The target was a bacterial cytotoxic translational repressor from a toxin-antitoxin stability system, possibly a single domain of that protein. Its site spanned helices, strands and neighbouring loops, and the binder was a 78-residue minibinder.

Target sequence: MASFQIIFTPASSAEITQLPTPLQVEVLREFDVLTSDFLEKHPDRFGIVRRPDRTLYRYRAGEYRIYFEKTSPGLVIHRVLHKNSLKDFAFRSQLPLSEDEVLAENPKFWELINSSDSKKR

Starting binder: SAEEIIKRLGKIITEGSNDEISKALKEEAEEIFKSDPKTKEEVRKFLKDEIKKVADKDPKLFAELLELYIKFGPEYEQ

Computed backbone of the complex, before any changes:
Amino acid sequence: MASFQIIFTPASSAEITQLPTPLQVEVLREFDVLTSDFLEKHPDRFGIVRRPDRTLYRYRAGEYRIYFEKTSPGLVIHRVLHKNSLKDFAFRSQLPLSEDEVLAENPKFWELINSSDSKKR
Amino acid sequence: SAEEIIKRLGKIITEGSNDEISKALKEEAEEIFKSDPKTKEEVRKFLKDEIKKVADKDPKLFAELLELYIKFGPEYEQ
């Protein structure tokens, strides 16, 4: 059986260890069974932060949000962020847009995602 | 070889005390880190299976195996 490999970046490695253990277990269990087909067929379980050339998926683990992306060996988890950390990126109190839609349009959010694997990129 | 490393990891996980497991895993990690990419991939598959088995039963072992699993992931583009 070929399941996705779950890849952590330097940022998400440090961030996942800060989660309470029950949430770490939940993340591994949910992500262990994921395949490309499952992600495409279950958008109700995973939020989508999309721009024309890139798609991120979001999983909600308690007060944390896990942003990950499909890659050729499987999934790369870019960031594991507390919802309060996202308030700096999402201006949504006066808009009908969802959090995912607001983040998708914010270049600084994408810089945060892109920086997950290196500070010098 | 991957088979030898997996046998040693299985023995460590099954037979060790908490303190012995942590020390033995750290020592084994050095051998895994030096191995070729195909060996790392096979060891990583074994670790994922073991992590699933212990997730509800032994949170400390879960955390140690997870750390090891993360450490041996494929090179995410550097």
């Amino acid at each position: 059986m070929a399941s996705f490999q779950i890849i952590f970046t330097p940022a998400s490695s440090a961030e996942i260890t800060q989660l309470p253990t029950p949430l770490q277990v939940e993340v591994l269990r949910e992500f262990d069974v994921l395949t490309s087909d499952f992600l495409e067929k279950h958008p109700d379980r995973f939020g989508i932060v999309r721009r024309p050339d890139r798609t991120l998926y979001r999983y909600r683990a308690g007060e944390y949000r896990i942003y990950f992306e499909k890659t050729s060996p499987g999934l790369v988890i870019h960031r594991v962020l507390h919802k309060n950390s996202l308030k700096d990126f999402a201006f949504r109190s006066q808009l009908p847009l969802s959090e995912d839609e607001v983040l998708a349009e914010n270049p600084k959010f994408w810089e945060l995602i892109n920086s997950s694997d290196s500070k010098k990129r | 070889s991957a088979e030898e490393i997996i046998k040693r990891l299985g023995k460590i996980i099954t037979e060790g005390s908490n303190d012995e497991i942590s020390k033995a895993l750290k020592e084994e990690a050095e051998e895994i880190f030096k191995s070729d990419p195909k060996t790392k991939e096979e060891v990583r598959k074994f670790l994922k299976d073991e992590i699933k088995k212990v997730a509800d039963k032994d949170p400390k072992l879960f955390a140690e195996l997870l750390e090891l699993y993360i450490k041996f992931g494929p090179e995410y583009e550097q």

All structures and binding outcomes here were computed, not measured. Each mutant of the binder was compared with the parent sequence, the best design up to that point, and its changes were dropped unless noted.

## Mutant 1: I70Y

According to the model, I70Y likely diminished binding. In binder helix 4, I70 had packed against the target's F8 and S13. The mutant had no reliable pose, perhaps because that spot suited a compact, branched side chain better than a large ring.

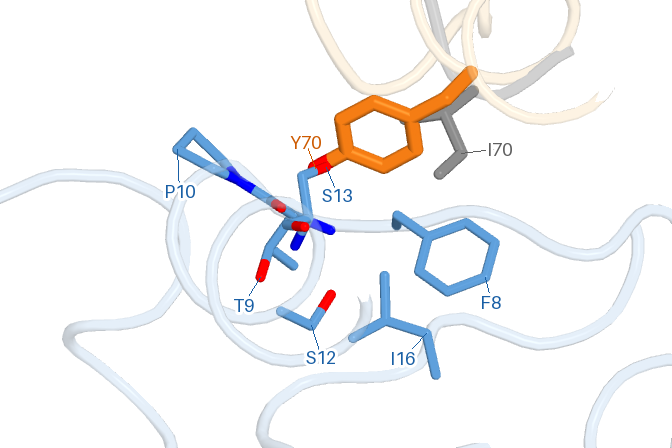
I70Y overlaid on the parent pose near target F8, S13 and I16, with the old side chain gray, the new one orange and target residues blue. Here and below, any dashes link polar atoms that lie close in one sampled model; the text counts only contacts that most of the models share.

## Mutant 2: P74E

With P74E, binding was expected to decrease relative to the parent sequence. P74, in the binder's C-terminal loop, had rested on target strand residues Q5 and I7. The mutant could not be placed with confidence. Glutamate may have loosened the loop while bringing a charge beside nonpolar I7.

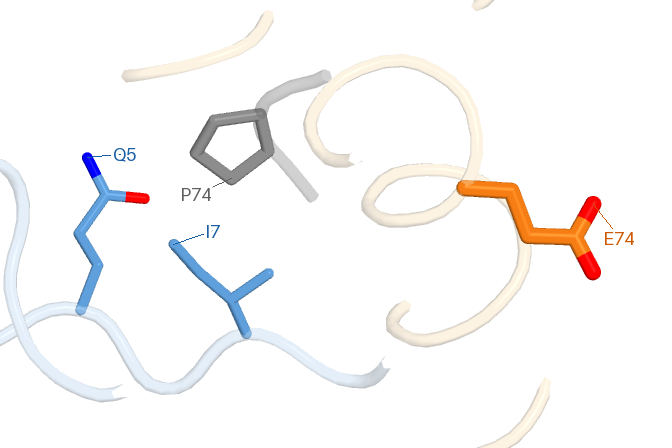
P74E overlaid on the parent pose beside target Q5 and I7.

## Mutant 3: Y69F and E77G

The Y69F/E77G mutant was predicted to lose affinity. Y69 in helix 4 had only grazed target I6, and loop residue E77 had no consistent partner. Those sparse contacts did not explain why the mutant lacked a dependable pose.

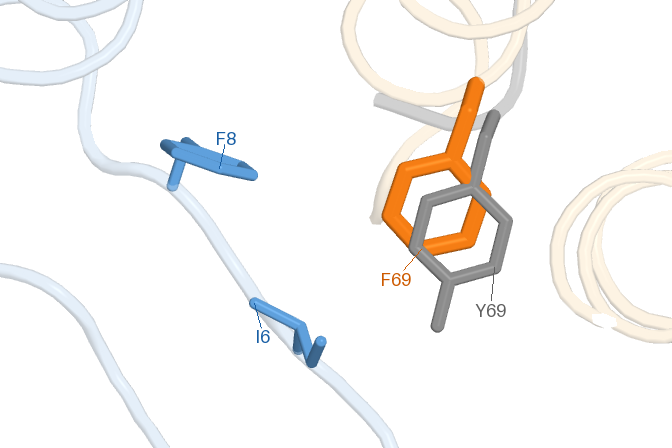
Y69F near target I6 and F8.

## Mutant 4: K48V and L66A

By the model's account, K48V with L66A likely weakened binding. K48 in helix 3 had formed a salt bridge with target D32, while L66 in helix 4 lay against target L28. No clear pose emerged. Valine cannot pair with an acid and alanine covers little surface, so either change could have been responsible.

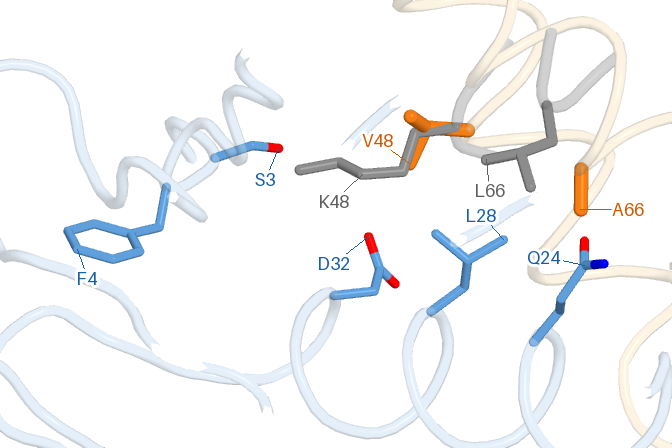
K48V and L66A with target Q24, L28 and D32.

## Mutant 5: R44K and F62Y

Once R44K and F62Y were introduced, binding was expected to fall. R44 in helix 3 had hydrogen-bonded to target Q5 and the I6 backbone, and F62 in helix 4 had covered target Q24, V25 and L28. The mutant's placement was uncertain. Lysine may not have replaced arginine's forked hydrogen-bonding group, or the added hydroxyl may have fitted poorly.

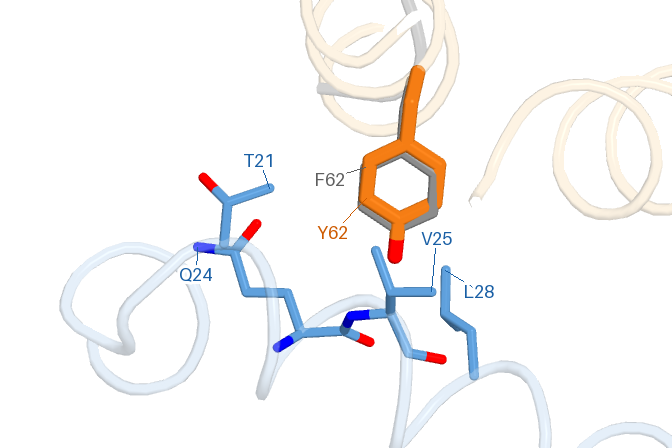
F62Y overlaid on the parent pose near target Q24, V25 and L28.

## Mutant 6: A63T and G73Q

The A63T/G73Q mutant was predicted to gain a great deal of affinity. Position 63 in helix 4 had no steady target contact before or after. Loop residue G73 had none either, but Q73 lay along target I7 and F8 and hydrogen-bonded to the F8 backbone. Binder E41 also gained a hydrogen bond to the target's S3 backbone, and binder K52 reached target R29.

Glutamine's amide suits an exposed strand edge, making Q73 the more plausible contributor, though it was not tested alone. Both changes entered the parent sequence.

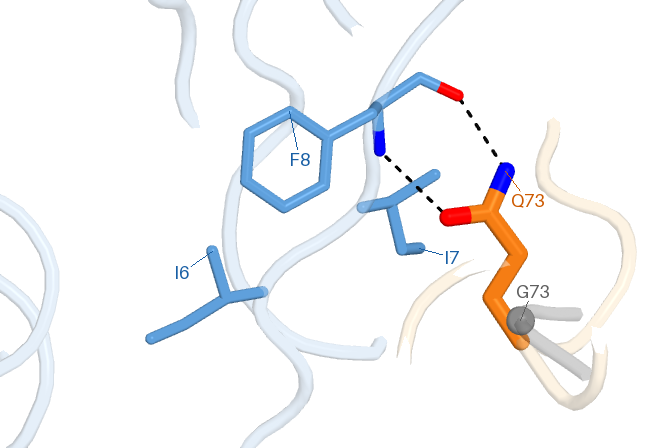
G73Q beside target I6, I7 and F8.

## Mutant 7: I70K and P74M

The model indicated that I70K with P74M likely reduced binding sharply. The changes removed the side chains seated on target F8 and S13 and on target Q5 and I7, and no trustworthy pose remained. A charge against F8, a floppier loop or both may have been the cause.

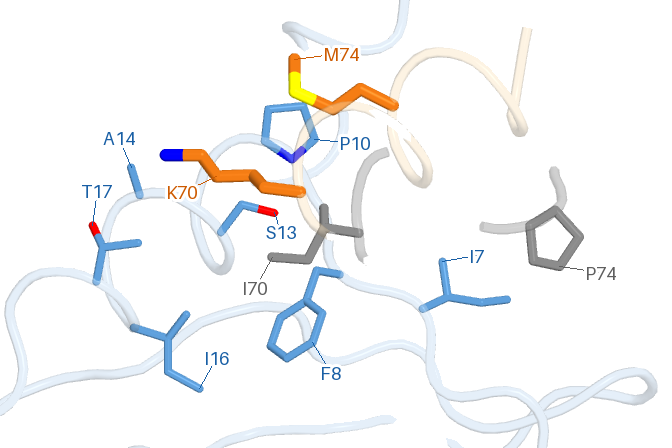
I70K and P74M with target I7, F8 and S13.

## Mutant 8: K52Y and L66F

With K52Y and L66F, binding was expected to increase. K52 in helix 3 had touched target R29 and formed a salt bridge with D32. Y52 gave up the bridge, packed against L28 and R29, and hydrogen-bonded to the L28 backbone. L66 had by now only brushed target Q24 and L28, whereas F66 engaged both, along with F8 and I16. Binder Y69 also settled on L28.

Fuller aromatic coverage around L28 apparently outweighed the lost charge pair. Both changes were carried forward.

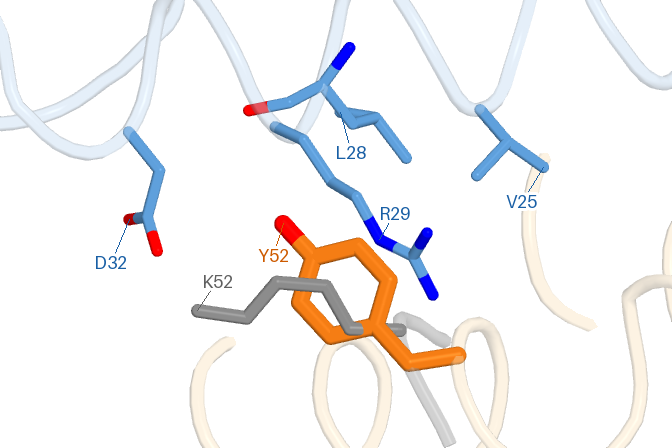
K52Y among target V25, L28, R29 and D32.

## Mutant 9: R44E and E75W

The R44E/E75W mutant was predicted to lose much of its affinity, and its pose was unresolved. Glutamate could not donate the hydrogen bonds that R44 had made to target Q5 and I6. Loop residue E75 had only skimmed target P73, but tryptophan's bulk may also have interfered.

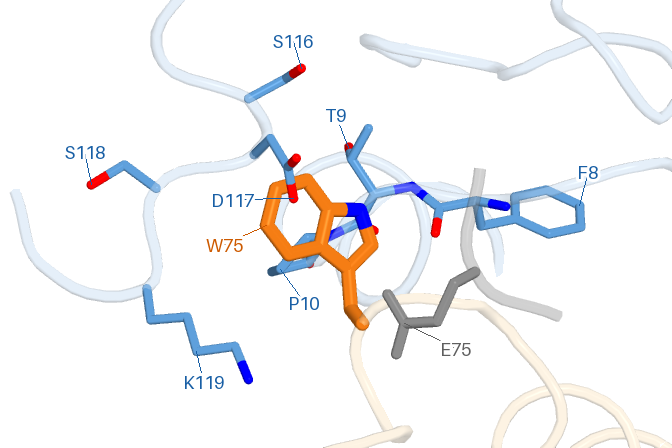
E75W overlaid on the parent pose near target T9, P10 and D117.

## Mutant 10: D36S

Going by the model, D36S likely enhanced binding. Neither aspartate nor serine held a steady target contact from this binder loop. Elsewhere, binder E75 gained a salt bridge with target K120, and binder Y76 packed against the same lysine. The effect was presumably indirect, and the contacts did not show how it arose. D36S joined the parent sequence.

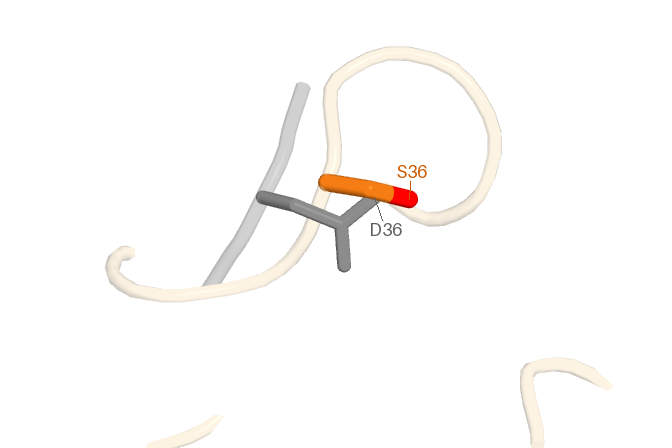
D36S, with no target residue close enough to be drawn.

## Mutant 11: P74E

When P74E was made in the updated parent sequence, binding was expected to drop steeply. Proline had touched target Q5, I7 and P73, but glutamate kept only Q5. Binder E75 lost its salt bridge and Y76 its backbone hydrogen bond to target K120, while binder I51 left target L28. This suggested that proline both supplied nonpolar contact and held the following loop in place.

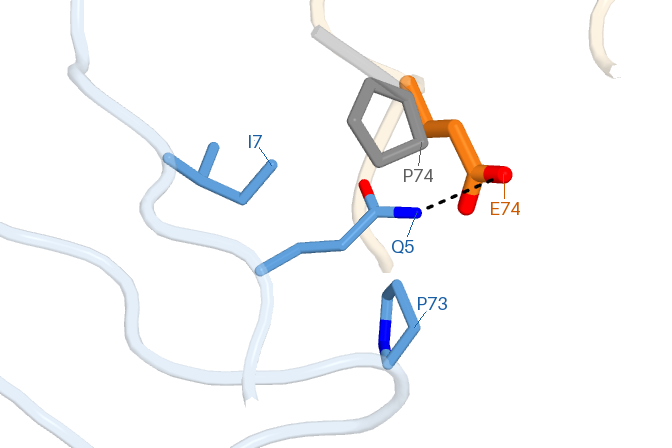
P74E beside target Q5, I7 and P73.

## Mutant 12: I70M

The I70M mutant was predicted to give up affinity. Methionine kept isoleucine's contacts with target F8 and S13 and added I16, and binder A55 met target V25. However, binder E77 lost its backbone hydrogen bond to target T71. The extra reach may not have repaid methionine's flexibility, consistent with a preference for a compact, branched residue.

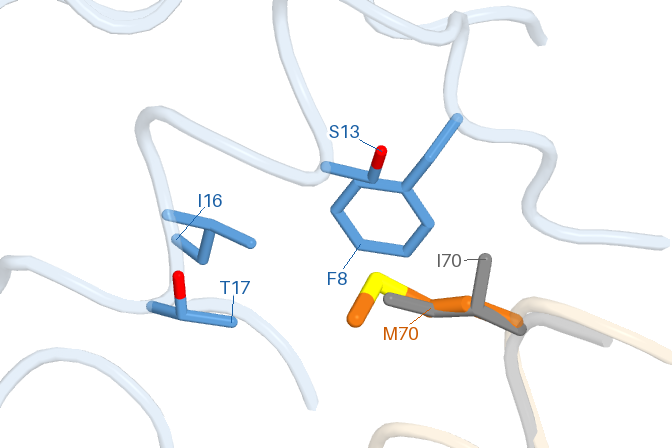
I70M near target F8, S13 and I16.

## Mutant 13: Y52W and D56S

In the model, Y52W with D56S likely lowered binding. W52 retained tyrosine's contacts with target L28 and R29 and extended to D32. Loop residue D56 had lain against target T21 and P22, which the shorter serine did not hold. Binder A55 met target V25, but binder P74 left target P73. The lost packing may have outweighed the gains, although the larger ring could also have been at fault.

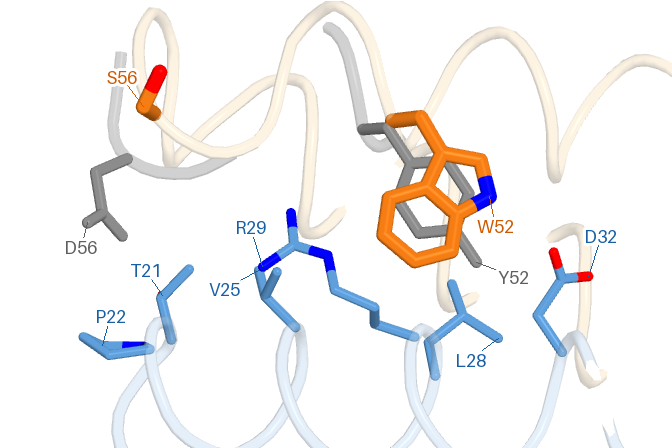
Y52W and D56S with target T21, P22, L28, R29 and D32.

## Mutant 14: R44L and Y76E

With R44L and Y76E, binding was expected to decrease greatly, and the model found no convincing pose. Leucine could not make R44's hydrogen bonds. Loop residue Y76 had nestled among target I7, T71, V76 and K120 and hydrogen-bonded to D117. Glutamate there removed the ring and probably faced repulsion from D117. Either change could have explained the decline.

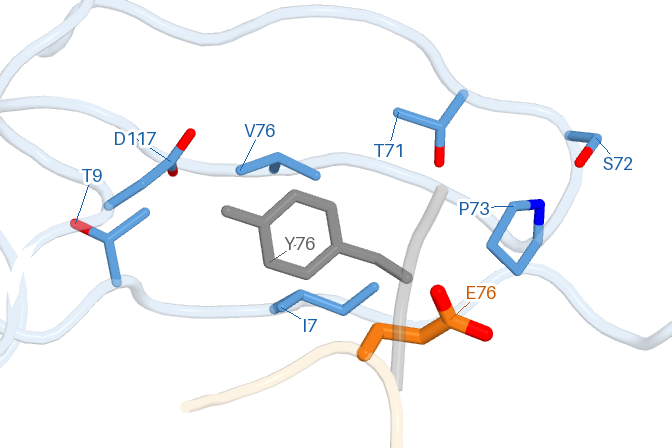
Y76E near target I7, T71, V76 and D117.

## Mutant 15: A55L and Q73M

The A55L/Q73M mutant was predicted to lose substantial affinity, and its position on the target was unclear. Loop residue A55 had sat at the fringe of target T21 and V25, where leucine may have been crowded. Methionine lacked the amide with which Q73 had likely bonded to the target's F8 backbone.

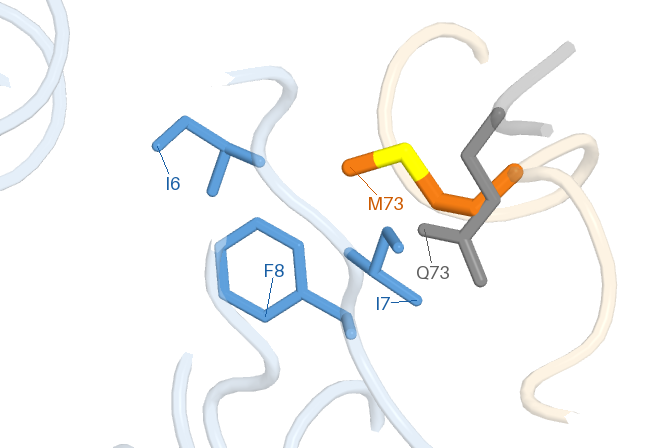
Q73M beside target I6, I7 and F8.

## Mutant 16: F66L and Y69D

The model suggested that F66L with Y69D likely diminished binding severely. L66 still touched target I16 and L28 but lost Q24, and D69 abandoned tyrosine's contact with L28. New contacts, from binder Y52 to target D32, P59 to T21 and F62 to L28, did not compensate. Removing both rings probably left this largely nonpolar patch poorly covered.

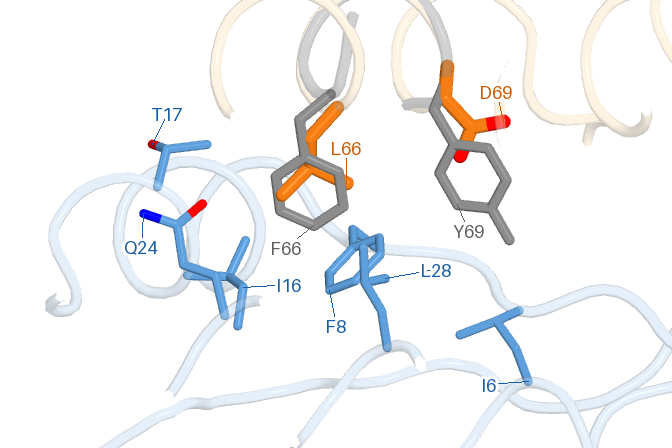
F66L and Y69D with target F8, I16, Q24 and L28.

## The resulting design

Mutant 10 was the best overall, carrying D36S, K52Y, A63T, L66F and G73Q. It had a confidently modelled interface and was predicted to bind far better than the starting design.

Final binder: SAEEIIKRLGKIITEGSNDEISKALKEEAEEIFKSSPKTKEEVRKFLKDEIYKVADKDPKLFTELFELYIKFQPEYEQ

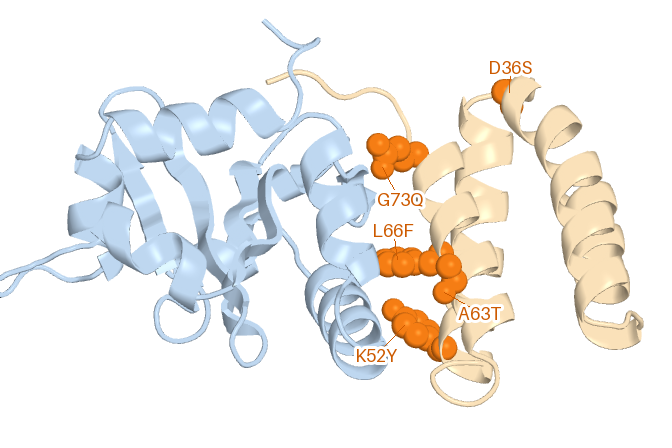
The final complex, with the target pale blue, the binder pale orange and side chains that differ from the start shown as orange spheres.

On the target's helical face, the predictions favored nonpolar and aromatic coverage: binder I51, Y52, F66 and Y69 around L28, and F62 over Q24 and V25. At the edges, binder K48 paired with target D32, and D56 met T21 and P22.

Along the target's Q5 to F8 strand, they favored backbone hydrogen bonds from binder R44 and Q73, with compact I70 and rigid P74 packing alongside. Farther on, binder Y76 supplied a ring against target I7 and V76 and a hydrogen bond to D117, while E75 complemented K120.

The clearest changes to avoid were tyrosine or methionine at binder position 70 and glutamate at 74, each predicted to weaken binding on its own. Evidence from paired changes was less specific, but the predictions also favored keeping R44 and Q73 and avoiding acids in place of the rings at 69 and 76.